# Editing an antibody Fv against an AlpA family phage regulatory protein

Target, an AlpA family phage regulatory protein from Enterobacterales: MSTIDIYNDKFVSMQFITELTGLSDKWFYKLAQEGKFPKPVKFGRSSRWIEREVKEWLEARINDSRA

Starting Fv: VH: QVQLVESGGGVVQPGRSLRLSCAASGFTDPSFAMHWVRQAPGKGLEWVAIIILVLDEEYYADSVKGRFTISRDNSKNTLHLQMNSLRAEDTAIYYCARVQVDDGDDDTNKIQYVWGQGTTVTVSS VL: QSVLTQPPSVSEAPRQRVTISCSGSSSNIGSNGVNWYQQFPGKAPKLLIYYNDQRPSGVSDRFSGSKSGTSASLAISGLQSEDEAYYYCAARDDDGGYYVFGGGTKLTVL

Structure prediction before any mutation:
């Protein structure tokens, strides 16, 4: 788990993630349930993701798929 | 300054091929998904193809499936559309597009899209 | 025929409110977020709304989106002459995973 920098880290929604990647929210929720996607930060009933962690995760997946 | 620039359009006879390119510059993050969208003269927008980098997957509109191939040059930020067996109904302006991360509020980022200027393909006898 | 159905045109007087409808199915609008695009003649499209109701930075709050069931709506309040353009809805379609645009709506400001 990464250390959160509340002054510099940005948060993103699932809507942001699906638009950025072209992948469905269903795919990401399934991975999250399996522990295979970064954990969200909860704000009451809302879930947000640390943008840095999401981007790092995505880049790692791209590197693995090219291998 | 982020930019997408399409090239490779032209006038060709039916049955011929063209290869379009879309050069991306100024982006600080990978192009996780890139689209081709076309617009025939006087008509609406038609989605053509997407390449999804995370899964190394490509999807196509039914109207172009089997004739068009979307691809990406690993050594450059360049997207391609190989268009084979061109038909008159493929005549259009072809745009490439991708997400730009948009500065939102201090703690939340939002989405914008960047589009190229388009490149014109004319298929006629 | 477009998978997403929009009226071909709508008209309204300046400073009024107009809505543009977009009708789809359970495989697209019913299950996925809806985007709205604005296009002026001779220009590339511009994203107005993503995922039903989210506005990018720089898009006026006069533009708002909503979704109910398999239908979506773009609302434009305080109409101005510079809002005269074509408007397209779009969504992912779960059948085959491809993206689909509506046929487009021409807005005329009277």
């Amino acid at each position: 788990m990464s250390t959160i920098d509340i002054y510099n880290d940005k948060f993103v929604s699932m809507q942001f993630i699906t638009e950025l990647t072209g992948l469905s929210d269903k795919w990401f929720y399934k991975l999250a349930q399996e522990g295979k996607f970064p954990k969200p930060v909860k704000f009451g009933r809302s879930s947000r993701w640390i943008e840095r962690e999401v981007k790092e995760w995505l880049e790692a997946r791209i590197n693995d798929s090219r291998a | 300054q982020v930019q997408l620039v399409e090239s490779g359009g032209g006038v060709v006879q039916p049955g011929r091929s063209l290869r379009l390119s879309c050069a991306a510059s100024g982006f600080t993050d990978p192009s996780f998904a890139m689209h081709w969208v076309r617009q025939a003269p006087g008509k609406g927008l038609e989605w053509v193809a997407i390449i999804i980098l995370v899964l190394d997957e490509e999807y196509y509109a039914d109207s172009v499936k089997g004739r068009f191939t979307i691809s990406r040059d690993n050594s450059k930020n360049t997207l391609h559309l190989q268009m084979n067996s061109l038909r008159a109904e493929d005549t259009a302006i072809y745009y490439c597009a991708r997400v730009q991360v948009d500065d939102g509020d201090d703690d939340t980022n939002k989405i914008q899209y960047v589009w190229g200027q388009g490149t014109t393909v004319t298929v006629s006898s | 025929q477009s998978v997403l159905t929009q009226p071909p045109s709508v008209s309204e007087a300046p400073r009024q409110r107009v809505t543009i409808s977009c009708s789809g199915s359970s495989s697209n609008i019913g299950s996925n977020g809806v985007n709205w695009y604005q296009q002026f003649p001779g220009k590339a499209p511009k994203l107005l709304i993503y995922y039903n109701d989210q506005r990018p930075s720089g898009v006026s709050d006069r533009f708002s989106g909503s979704k109910s069931g398999t239908s979506a709506s773009l609302a434009i309040s305080g109409l101005q002459s510079e809002d005269e353009a074509y408007y397209y809805c779009a969504a992912r379609d779960d059948d085959g995973g491809y993206y689909v645009f509506g046929g487009g709506t021409k807005l005329t400001v009277l």

The site combines helical residues, including F16, E19, L20, W27, L58 and I62, with loops at K10–V12 and G22–S24. Binder residues carry H: (heavy) or L: (light) and are numbered sequentially along each chain; target residues have no prefix. All structures and binding effects here are computed predictions, not experimental findings.

## Step 1: H:D106G and L:N35F

With H:D106G and L:N35F in place, the binder is predicted to bind far worse. Originally, H:D106 makes a backbone hydrogen bond to K10, and L:N35 hydrogen-bonds to E19. Phenylalanine cannot replace that bond, and glycine may loosen CDR-H3, but without a reliably modelled complex both explanations are tentative.

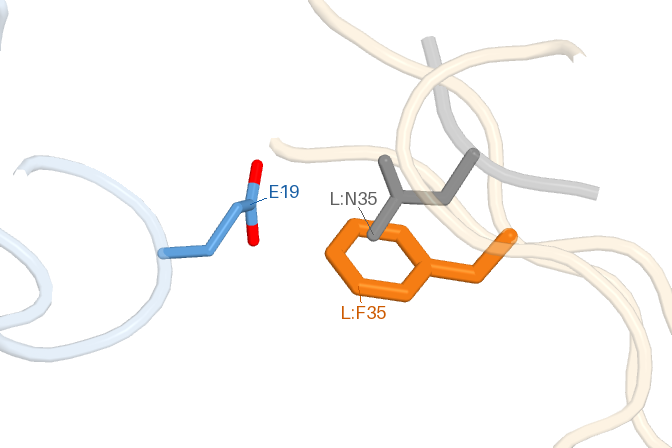
L:N35F beside E19, with the old side chain gray, the new one orange and the target blue. Each close-up shows one of several predicted models, with close polar atoms joined by dashes; only those that persist from model to model count as bonds in the text.

## Step 2: H:I52Y and L:R92S

H:I52Y with L:R92S is expected to weaken the complex greatly. Beforehand, H:I52 rests against L23 and L:R92 against S24. Tyrosine may crowd the first spot and serine fall short of the second, though the variant's placement is too uncertain to tell.

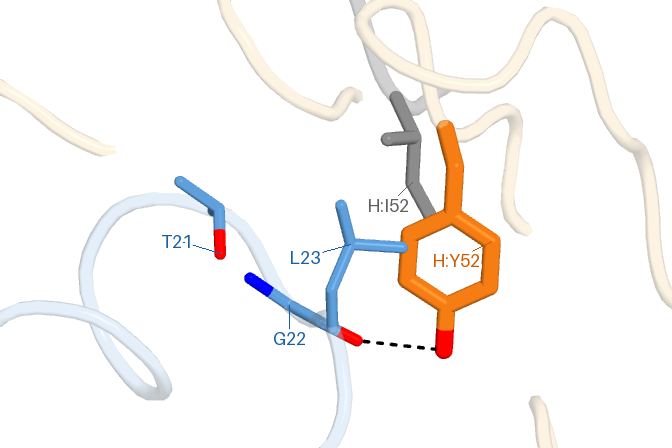
H:I52Y near T21, G22 and L23.

## Step 3: H:L53D and H:D106N

The predicted affinity conferred by H:L53D and H:D106N trails that of the starting design. The aspartate keeps leucine's contact with I62, adding a salt bridge to R66 and a backbone hydrogen bond to S65. However, H:N106 only grazes K10, and H:N109 loses its backbone bond to F11. Placing a charge against hydrophobic I62 may cost more than the new bonds return.

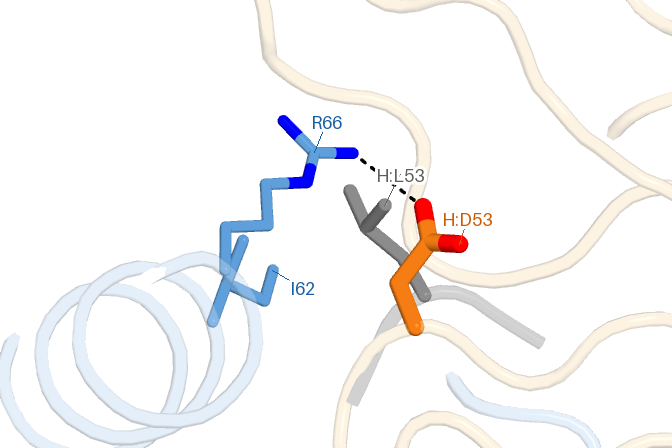
H:L53D with I62 and R66.

## Step 4: H:I52T and H:D107E

Set against the best design so far, the H:I52T, H:D107E variant has far inferior predicted binding. Threonine still meets L23, plus G22, and H:E107 retains the backbone bond to F11. New backbone bonds reach L20 and T21, but H:F32 leaves L58 and I62, and H:D106 releases K10. The lost aromatic packing plausibly matters most.

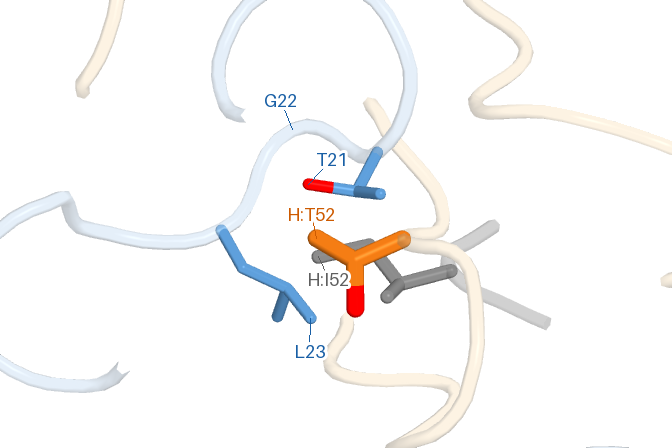
H:I52T alongside T21, G22 and L23.

## Step 5: H:L53P and L:R92L

With H:L53P and L:R92L, the modelled binder holds the target less well. The new residues still touch I62 and S24, respectively, while H:N109 loses its backbone bond to F11. Proline may constrain CDR-H2, and leucine may suit the polar loop poorly; the contacts do not settle it.

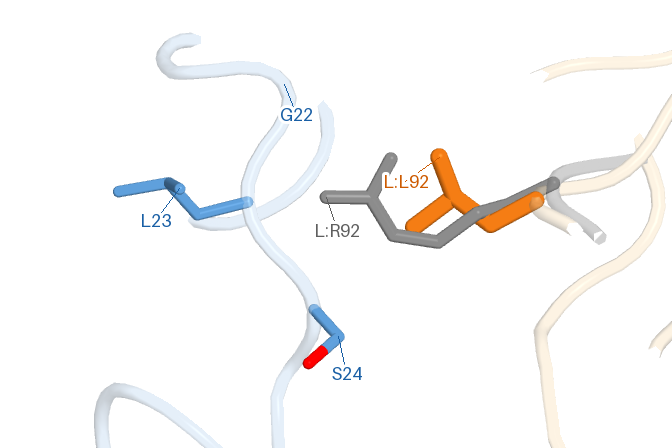
L:R92L beside G22, L23 and S24.

## Step 6: H:P30H and H:N109W

H:P30H with H:N109W is expected to weaken the complex. Histidine leans on E59, which proline only brushed. Tryptophan covers K10, V12, F16 and E51 but gives up asparagine's bonds to F11 and E51. H:D106 and H:D107 also lose their backbone bonds, suggesting that the bulky ring displaces CDR-H3.

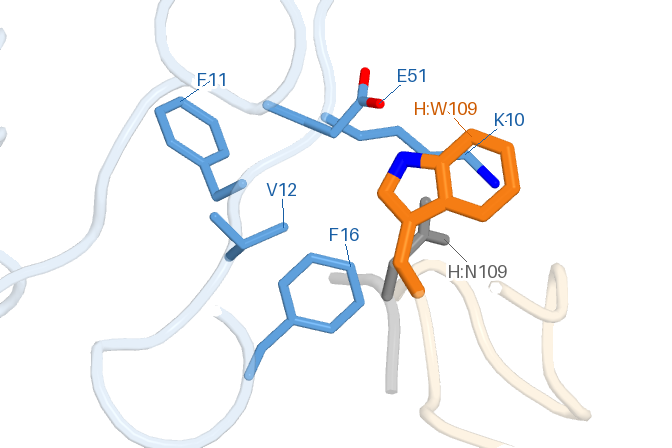
H:N109W among K10, F11, V12, F16 and E51.

## Step 7: H:V99P, H:V101A and H:D107N

The predicted affinity with H:V99P, H:V101A and H:D107N roughly equals that of the best design so far. All three preserve their CDR-H3 contacts: proline with L20, alanine with F16, and asparagine's backbone with F11. Added packing by H:F32 and H:N109 may offset the lost L:Y51 hydrogen bond to D25.

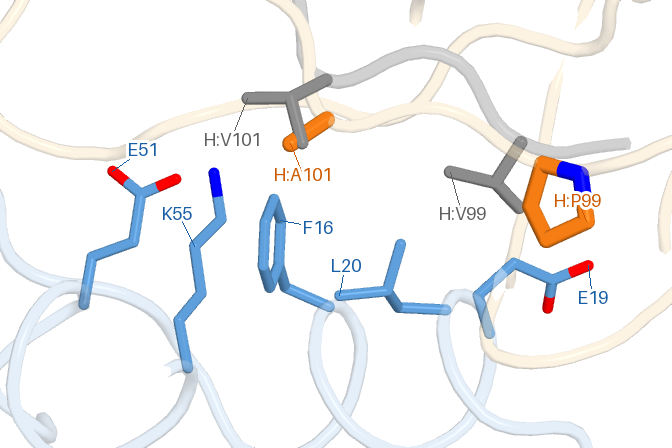
H:V99P and H:V101A with F16, E19, L20, E51 and K55.

## Step 8: H:D29Y, H:V54S and H:L55Y

The H:D29Y, H:V54S, H:L55Y variant proves far inferior in predicted binding. Before the edits, H:D29 skims L20 and K55, H:V54 meets L23, and H:L55 meets L23 and W27. Serine and tyrosine may spoil this hydrophobic fit, but no dependable complex emerges to check that.

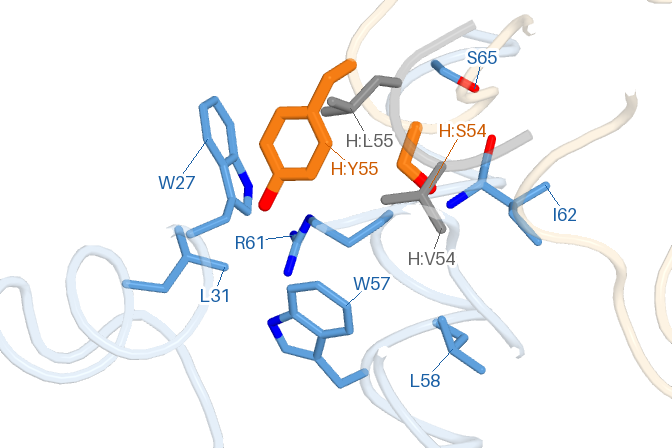
H:V54S and H:L55Y near target residues including W27, L58, R61 and I62.

## Step 9: H:L55I and H:D107Y

With H:L55I and H:D107Y in place, the binder is predicted to bind better, and both edits carry forward. Isoleucine keeps L23 and W27, and tyrosine keeps the backbone bond to F11. H:N109 gains a bond to K10 and packing against E51 but loses its F11 bond, while H:D106 releases K10. A snugger CDR-H2 or a less acidic CDR-H3 could explain the gain; the contacts alone do not.

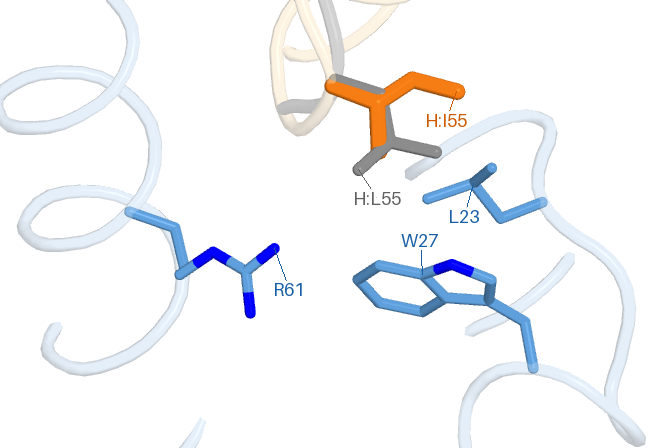
H:L55I with L23, W27 and R61.

## Step 10: H:L53V, H:I55M and H:T108N

Together, H:L53V, H:I55M and H:T108N are expected to weaken the complex. Valine retains I62, methionine retains L23 and W27, and H:108 remains peripheral. H:N109 even regains its F11 bond. The contacts leave the decline unexplained, though shorter valine or flexible methionine may fit less closely.

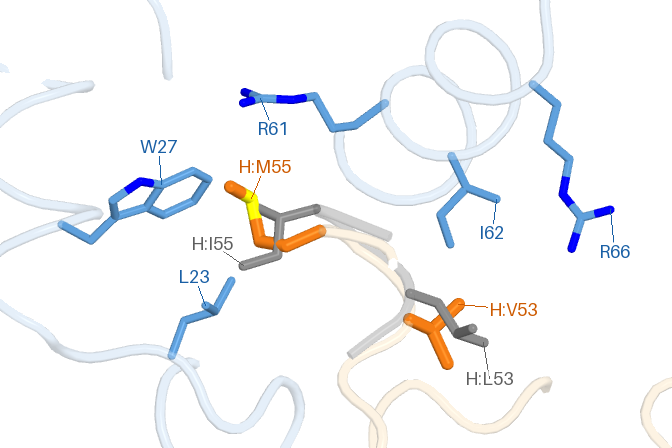
H:L53V and H:I55M with L23, W27, R61, I62 and R66.

## Step 11: H:V99P and H:N109P

The predicted affinity conferred by H:V99P and H:N109P exceeds that of the best design so far, so both stay. H:P99 keeps L20. H:P109 gives up hydrogen bonds to K10 and E51 but still lies against both and F16, and adds V12. H:V101 also reaches L20, although H:D105 loses a backbone bond to K10. The prolines may stiffen CDR-H3 in a suitable shape. H:V99P was part of neutral step 7, which hints at H:N109P without isolating it.

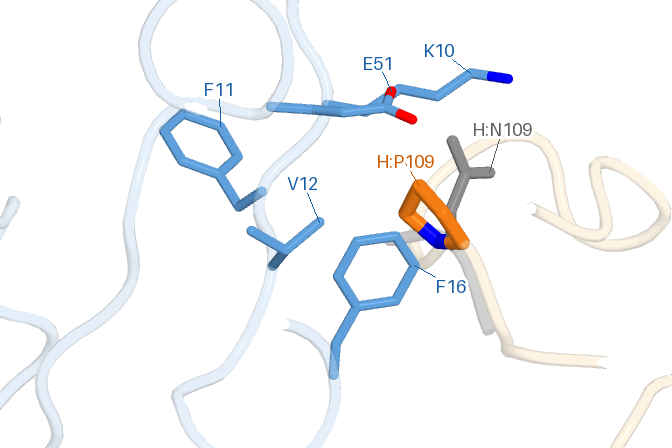
H:N109P against K10, F11, V12, F16 and E51.

## Step 12: H:P30F and H:P109L

The H:P30F, H:P109L variant is indistinguishable from the best design so far in predicted binding, and is not kept. H:30 moves from E59 to I62, which H:L53 no longer touches. Leucine preserves proline's partners and restores the F11 backbone bond, which proline, lacking an amide hydrogen, cannot donate. Gains and losses appear to cancel.

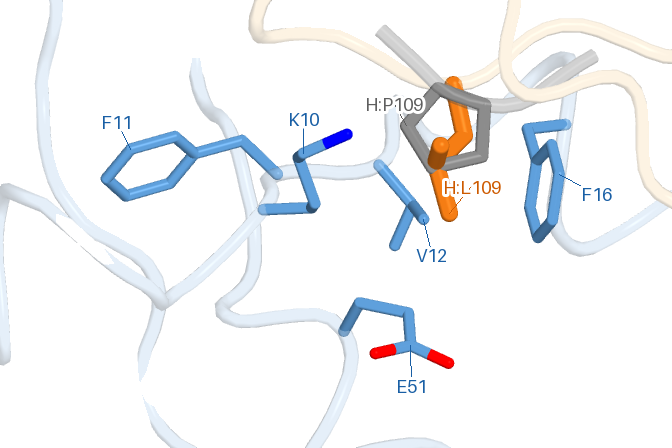
H:P109L with K10, F11, V12, F16 and E51.

## Step 13: H:V54M and H:P109M

With H:V54M and H:P109M, the binder is modelled as binding worse. H:M54 keeps T21, L23 and L58 but trades R61 for W27 and W57, while H:P30 shifts from E59 to I62. H:M109 makes the same contacts as leucine did, so suspicion falls, tentatively, on the longer side chain at H:54.

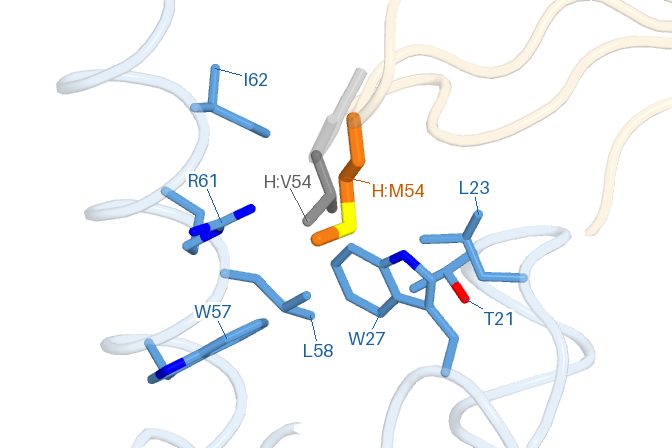
H:V54M among T21, L23, W27, W57, L58, R61 and I62.

## Step 14: H:P30S, H:M34E and H:V101A

H:P30S, H:M34E and H:V101A are expected to strengthen the complex, and all carry forward. Serine adds a hydrogen bond to proline's contact with E59. Nearby, H:D29 forms a salt bridge with K55, and H:F32 and H:A33 settle against T21. H:A101 keeps F16 but drops L20, and L:S31 loses its K26 bond. Neither residue at H:34 steadily touches the target, so any effect there is probably indirect. A better-seated CDR-H1 plausibly explains the gain.

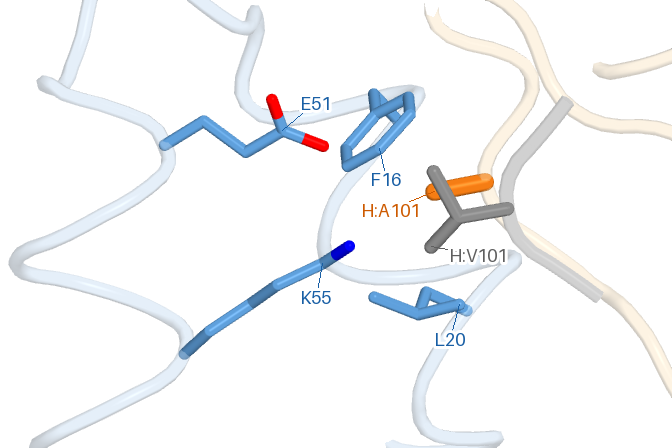
H:V101A with F16, L20, E51 and K55.

## Step 15: H:D103Y, H:Y107N and H:P109V

The predicted affinity with H:D103Y, H:Y107N and H:P109V about matches that of the best design so far, which stays. H:Y103 replaces a K10 contact and a like-charge approach to E51 with hydrogen bonds to E51 and K55. H:N107 keeps its F11 backbone bond, and H:V109 adds another while retaining proline's partners. These gains may be offset by lost rigidity or the loss of H:Y107's ring.

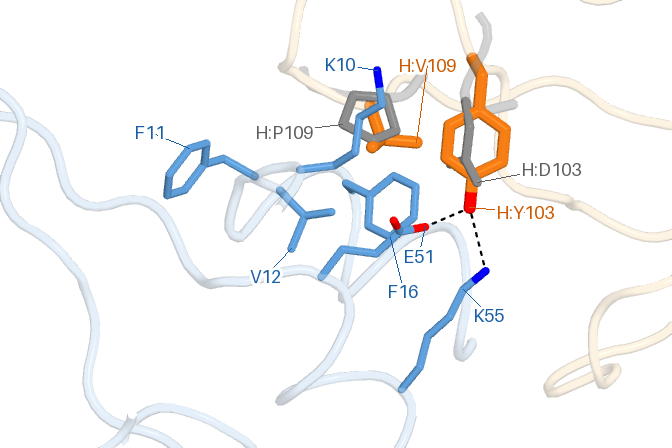
H:D103Y and H:P109V with K10, F11, V12, F16, E51 and K55.

## What this target wants from a binder

The best design comes from step 14 and is predicted to bind far better than the start. It carries H:P30S, H:M34E, H:L55I, H:V99P, H:V101A, H:D107Y and H:N109P, with the light chain unchanged.

Final Fv: VH: QVQLVESGGGVVQPGRSLRLSCAASGFTDSSFAEHWVRQAPGKGLEWVAIIILVIDEEYYADSVKGRFTISRDNSKNTLHLQMNSLRAEDTAIYYCARPQADDGDDYTPKIQYVWGQGTTVTVSS VL: QSVLTQPPSVSEAPRQRVTISCSGSSSNIGSNGVNWYQQFPGKAPKLLIYYNDQRPSGVSDRFSGSKSGTSASLAISGLQSEDEAYYYCAARDDDGGYYVFGGGTKLTVL

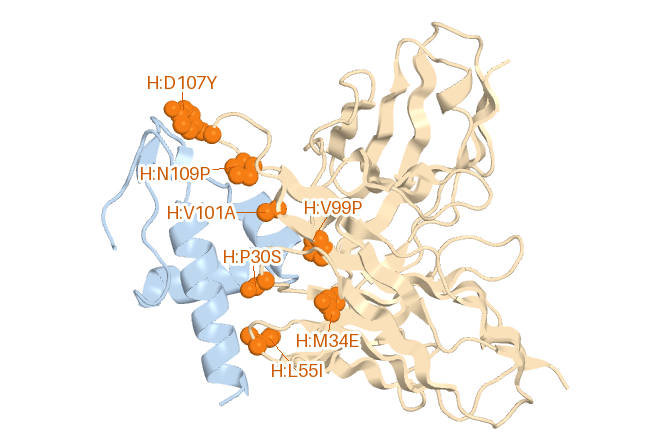
The final complex, with the target pale blue, the binder pale orange and the changed side chains as orange spheres.

The predictions favor a hydrophobic core: aromatic H:F32 across L20, T21, L58 and I62, and branched aliphatic residues at H:52–55 against L23, W27, L58 and I62. In CDR-H3, H:P99, H:A101 and H:I111 cover F16 and L20. H:109 appears to suit proline, leucine or valine against V12 and F16, while H:107 holds F11 through its backbone with varied side chains.

Around this core, the favored design supplies polar partners: H:D29 for K55, H:S30 for E59, H:Y113 and L:N35 for E19, and L:R92 for the G22 backbone.

The predictions argue against polar, charged or aromatic replacements at H:52–55, proline or valine at H:53, methionine at H:54 or H:55, tryptophan at H:109, and replacing L:N35 or L:R92. Every step combines edits, so these cautions about individual positions remain inferences.